The starting design is a 72-residue minibinder that lays two helices against an AsnC family transcriptional regulator from Loktanella. Every structure and binding effect described here is computed, and none is measured.

Target sequence: MLDSQDRAILRRMQADPALTAGELAELTGLSAAQVARRLDRMQRDGMIRGQSAVIDWAALGYPLRVSLRVTLDKTVPGAFDAFVVAARDVAEVLEIQTFLGRVDVRLSLVARDLAHYQAVYRDRILALPHIADIEALMDVASVKSETGLPL

Starting binder: GAEEDYRFLQSQLEEIPEEIRRETDPDERKLLVLLYRHVLQMFVELGKRAGIPGAEALSEEFVEIYRELARQ

Co-folded model of the target and the binder:
């Protein structure tokens, strides 16, 4: 369980990942050694799982984002596993989520333009096994995209 | 821009139906019908959002084609 000091460190890190242990110490009222020890523990315990860059995909030529809601043929044993294994190999698919419910899988895709997206959809997505139906939702705007917990 | 994307989608809606009619494998045909439906959804939405004159009437023509293709 995280204590209040651990939460204070994480709150600051989520807002500004570039903060040093010394800067975190100043902001939290802890010593740099205390911050370092707590960070070490949280990393070993898996509370801090890593870090990644947040990149403007549109600026790099991938402005099109699509969410695909896939329904699988559940009469086929192993349909989920077969679909997910194959879907992982589609480079333009950045996220795969599975559900218990009416919709079985959600794929999040990026593309350079409509022609690129249609080629991926036609040649890669429709080639995936055991598809019963797909509903596509084209992203219009990202209204809120929070990467941190409300600590 | 929007006009270019709209014409691209329109060209696909004009080409895919013949591909569906030629397809003899029922499973492949079903996938092509799903493709047509998807392109049609994008076409209708883009026509509305971009305010393209005559888009509603043209969309209705392609919707009727979809209904015919989906019945087989």

On the binder's first helix, Asp5, Phe8 and Leu9 gather around target Leu114, Gln12 hydrogen-bonds to target Gln118, and Glu19 forms a salt bridge with target Arg122. On the second, Leu35, His38 and Met42 cover the target's Tyr117 and Tyr121, while Arg37 reaches a target strand at Asp133 and Ile134. This design is the first baseline, and each round modifies the best design so far.

Round 1 makes K30Y and L35M, and predicted affinity holds about level. Tyr30 hydrogen-bonds to the backbone of target Ala132, which lysine only grazed, and Met35 adds target Leu126 to leucine's contacts. Binder Gln12 loses its hydrogen bond, perhaps offsetting these gains. Neither change is kept.

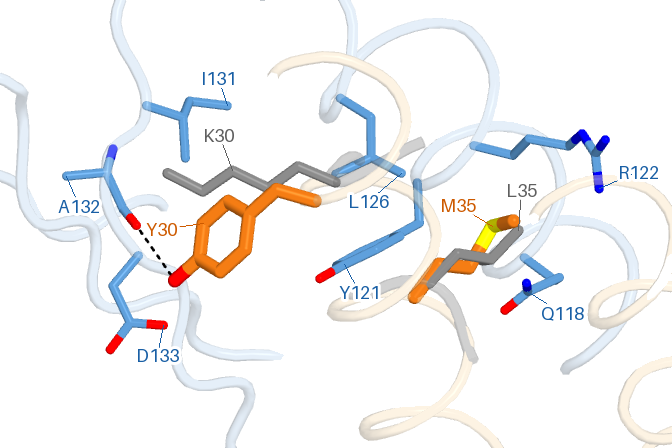
L35M and K30Y, with old side chains in gray, new ones in orange, and target residues including Tyr121, Leu126 and Ala132 in blue. Throughout, dashed lines are the polar contacts of just the one model drawn; the description keeps to bonds found in a majority of the models.

Round 2, K30S with H38L, is strongly disfavored by the calculation. The variant has no reliable placement, leaving only the old contacts to interpret. His38 hydrogen-bonds to target Tyr117 and rests against Tyr121 and Ala136. Leucine cannot make that bond, a plausible cost, though Ser30 may contribute.

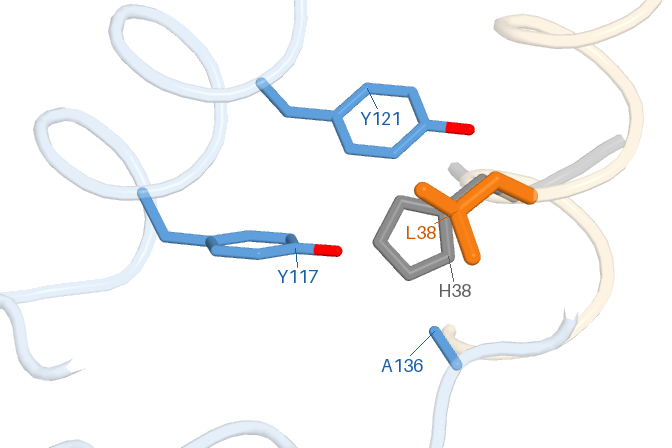
H38L beside target Tyr117, Tyr121 and Ala136.

With D5S and L9E in round 3, predicted affinity falls. Both original residues lie against target Leu114. The new arrangement is uncertain, but a shorter residue at 5 and a charge at 9 would probably cover that nonpolar side chain less well.

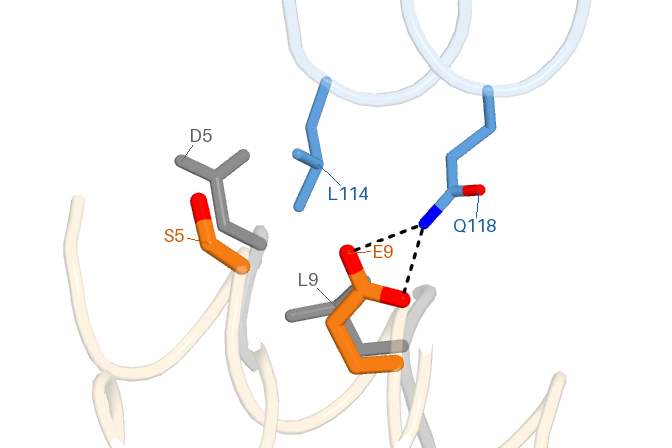
L9E and D5S near target Leu114 and Gln118.

Round 4 tries Q12N and R49Y, and the calculation shows no clear preference. The shorter Asn12 still hydrogen-bonds to target Gln118, while Tyr49 gives up arginine's contact with target Val140, which therefore looks dispensable. The baseline stays.

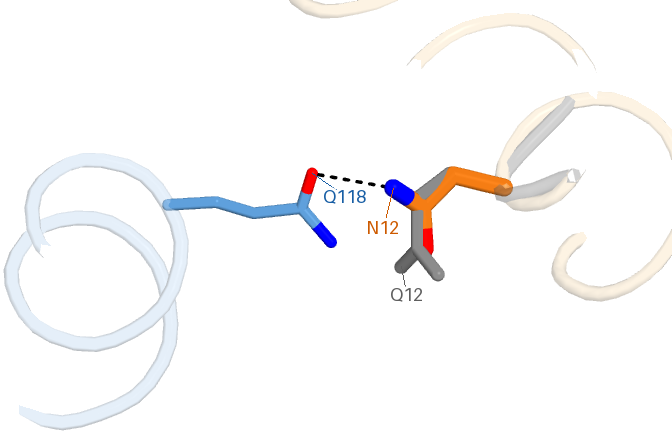
Q12N beside target Gln118.

In round 5, L34S, V39R and M42Q are predicted to destabilize the complex greatly. No dependable pose emerges. Met42 normally lies against target Tyr117 and Met138, with binder Leu34 and Val39 at the fringe of the contact. Making all three polar may strip away too much hydrophobic surface.

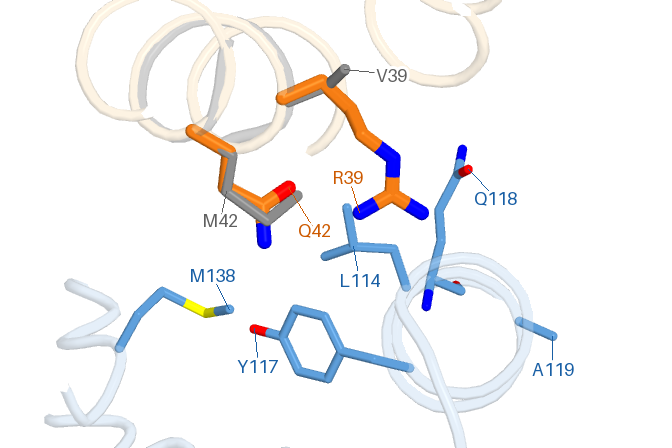
M42Q and V39R laid onto the baseline pose, near target Tyr117, Gln118 and Met138.

Round 6 brings K30R and L34I, and predicted affinity rises. Where lysine made glancing contact, Arg30 hydrogen-bonds to the backbone of target Ile131 and Ala132. Its guanidinium group offers several donors, which suits exposed carbonyls. Ile34 stays peripheral, while binder Leu31 gains contact with target Ile131 and binder Met42 with target Leu114. The two changes are not tested separately, and both enter the baseline.

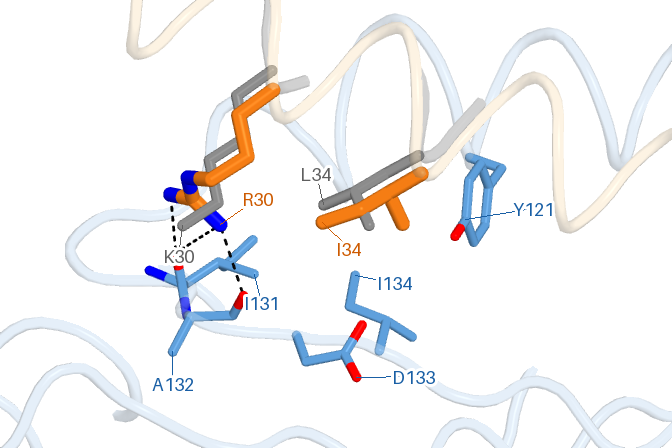
K30R and L34I beside target Tyr121 and Ile131 through Ile134.

Round 7 combines I16Y, I34M and L35F, which the calculation disfavors. Each makes new contacts: Tyr16 hydrogen-bonds to target Arg122, Met34 settles against the target strand, and Phe35 reaches target Gln118. However, binder Arg30, Leu31 and Met42 lose the packing they just gained, suggesting that the added bulk shifts the helix.

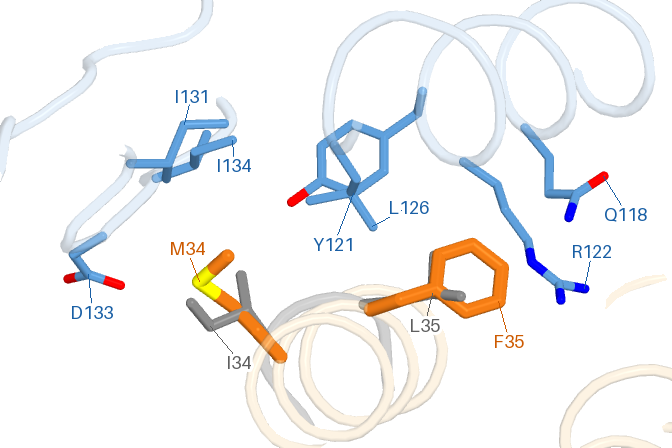
L35F and I34M among target Gln118, Tyr121, Arg122, Asp133 and Ile134.

After L9E, E19L and L31E in round 8, predicted affinity falls sharply. The binder cannot be placed with confidence. Charges replace the leucines that met target Leu114 and Ile131, a likely mismatch with those nonpolar partners, and Leu19 cannot form the salt bridge to target Arg122.

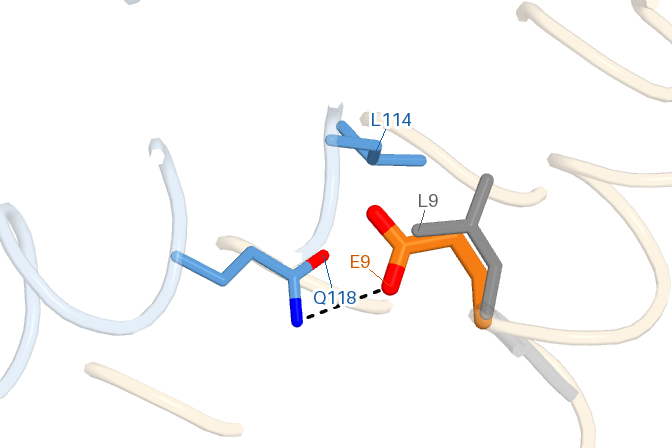
L9E near target Leu114 and Gln118.

Round 9 pairs D5W with L32D and is heavily disfavored by the calculation. Tryptophan may crowd target Leu114 where Asp5 fitted. Leu32 hardly reaches the target, so aspartate there might instead disturb the binder's own fold. Without a trustworthy pose, both ideas remain guesses.

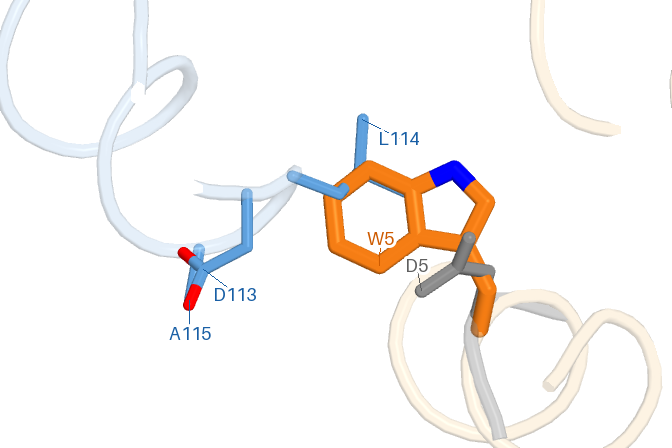
D5W laid onto the baseline pose, beside target Asp113, Leu114 and Ala115.

In round 10, D27E and L46Q are predicted to stabilize the complex. The longer Glu27 just brushes target Ile131, where aspartate had no lasting contact, and position 46 has no steady partner before or after. The contacts do not explain the gain. Both changes carry forward.

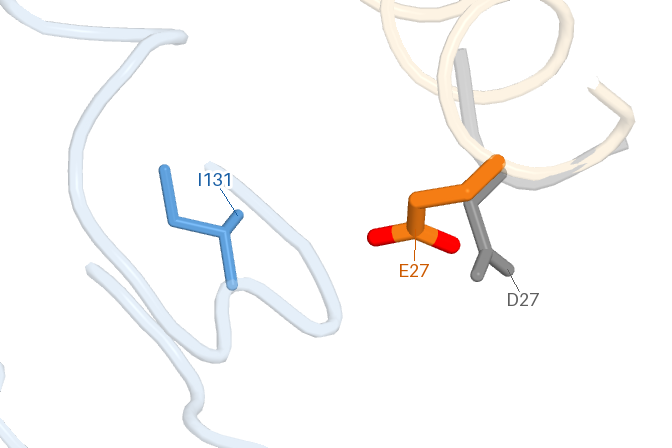
D27E near target Ile131.

Round 11 makes F8Y and R30E, and predicted affinity falls steeply. Tyr8 retains phenylalanine's contacts with target Leu114, Ala115 and Gln118. Glu30 cannot donate arginine's hydrogen bonds and disengages from the target backbone, while binder Leu35 loses target Arg122 and Leu126. This points toward position 30, although a cost from the new hydroxyl is not excluded.

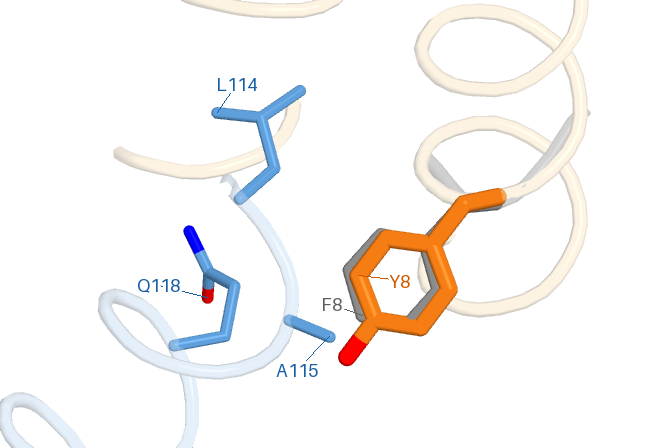
F8Y beside target Leu114, Ala115 and Gln118.

R37H and H38F, in round 12, are predicted to destabilize the complex severely. The pose is unresolved. Histidine is probably too short and too weakly charged to replace Arg37's salt bridge to target Asp133 and bond to the Ile134 backbone. Phe38 keeps a ring but cannot hydrogen-bond to target Tyr117 as His38 does.

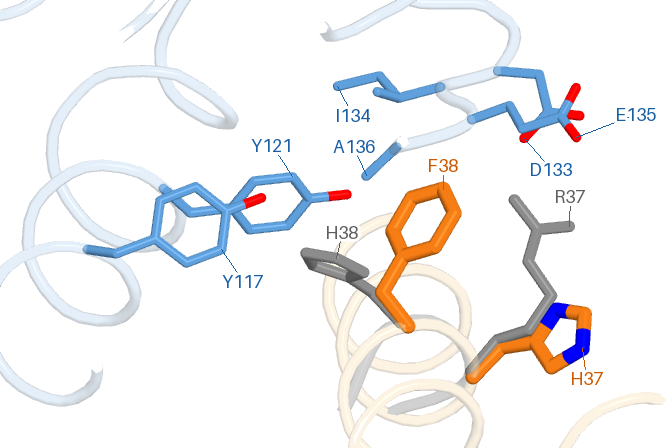
H38F and R37H laid onto the baseline pose, near target Tyr117, Tyr121, Asp133 and Ile134.

Round 13 introduces E19N and L31P, which the calculation strongly disfavors. No convincing placement results. Asn19 lacks the charge to pair with target Arg122. Leu31 only skims target Leu126 in this baseline, so any harm from proline more likely comes from distorting the second helix.

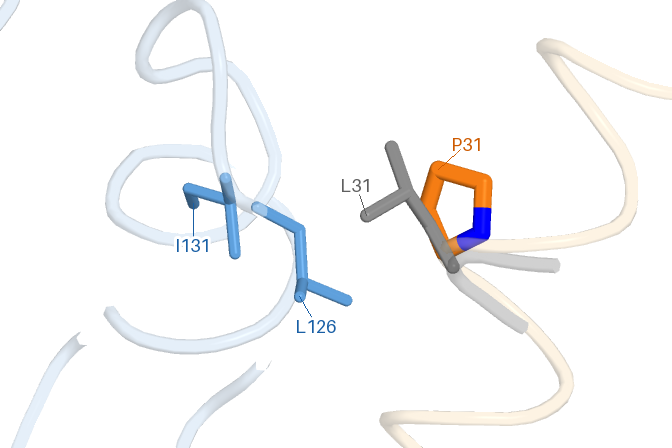
L31P near target Leu126 and Ile131.

With L9N, I16M and I34E in round 14, predicted affinity falls a long way. The new geometry is unreliable. Asn9 offers target Leu114 less nonpolar surface than leucine does, and Glu34 may be repelled by target Asp133, which isoleucine lightly touched. Binder Ile16 has no steady contact to lose.

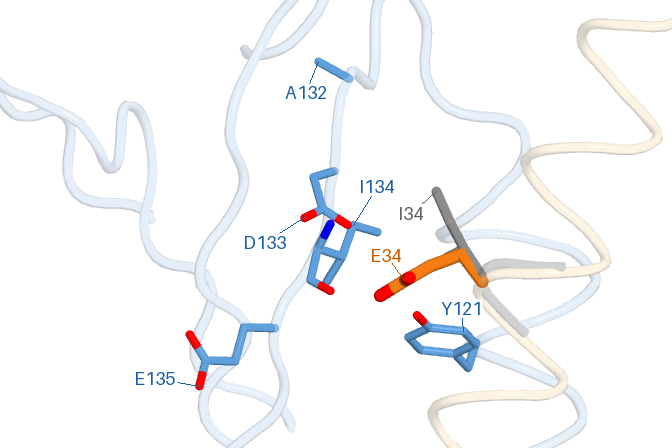
I34E laid onto the baseline pose, near target Tyr121, Asp133 and Glu135.

Round 15 tries L9F and E19G, leaving predicted affinity about unchanged. Phe9 keeps target Leu114 and adds Gln118, while Gly19 drops the salt bridge. Elsewhere, binder His38 gains a hydrogen bond to Gln118, and Leu114 exchanges contact with binder Phe8 for Gln46. The bridge seems either minor or compensated here. Neither change is adopted.

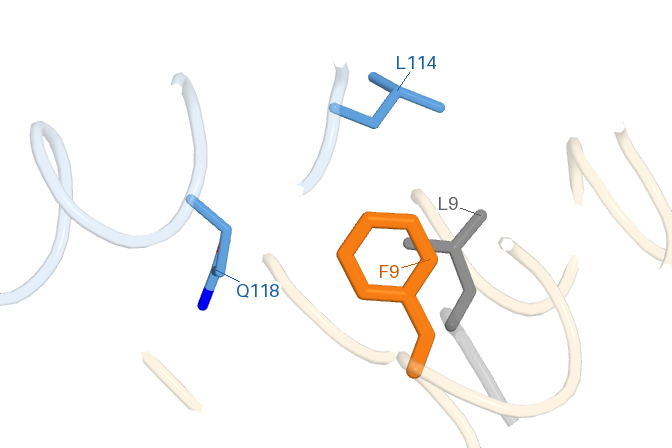
L9F beside target Leu114 and Gln118.

In round 16, Q12E, V39T and I52S are favored by the calculation. Glu12 keeps the hydrogen bond to target Gln118, and its charge adds a salt bridge with target Arg122. Thr39, similar in size to valine, turns a faint contact with Gln118 into a hydrogen bond. Loop position 52 has no steady target contact either way. All three join the baseline, their separate shares unknown.

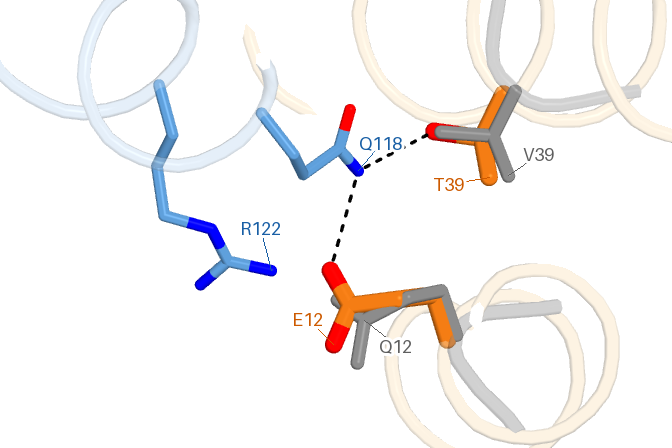
Q12E and V39T beside target Gln118 and Arg122.

Round 17 makes I16V, I34A and M42V, and predicted affinity falls sharply. All three side chains shrink, and no credible pose is found. Val42 probably cannot span target Leu114 and Tyr117 as methionine does, and trimming the lightly engaged isoleucines may loosen the surrounding packing.

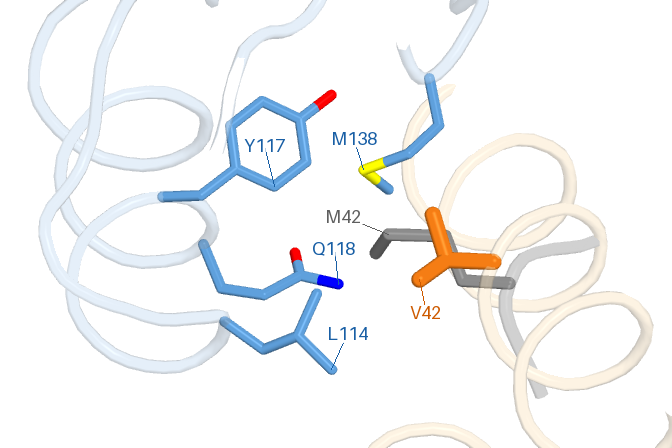
M42V among target Leu114, Tyr117, Gln118 and Met138.

The best design is the round 16 baseline, carrying Q12E, D27E, K30R, L34I, V39T, L46Q and I52S. The calculation favors it strongly over the start and models its interface with confidence.

Final binder: GAEEDYRFLQSELEEIPEEIRRETDPEERRLLVILYRHTLQMFVEQGKRAGSPGAEALSEEFVEIYRELARQ

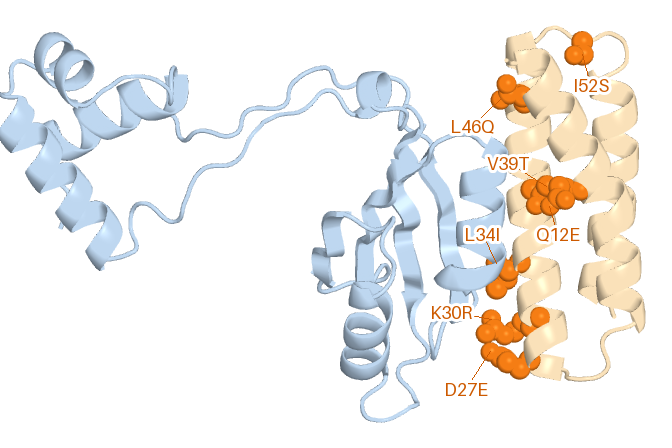
The final complex, with the target in pale blue, the binder in pale orange, and side chains that differ from the start as orange spheres.

Because every round combines changes, the preferences of single positions are inferences. The predictions favor a hydrophobic center, with binder Phe8 and a leucine or phenylalanine at 9 around target Leu114, a long nonpolar Met42 reaching target Tyr117, and Leu35 against target Tyr121. Around it they favor matched polar groups: His38 bonding to target Tyr117, Glu12 and Thr39 to target Gln118, and an acid facing target Arg122. Along the target's 131 to 134 stretch, they favor binder arginines at 30 and 37 that bond to the backbone, with Arg37 also pairing with target Asp133.

The predictions disfavor designs with polar residues at binder positions 9 or 34, an acid at 30, a nonpolar residue at 38, a short or polar one at 42, or proline within the second helix. They also argue against added bulk that makes new contacts at the expense of existing ones.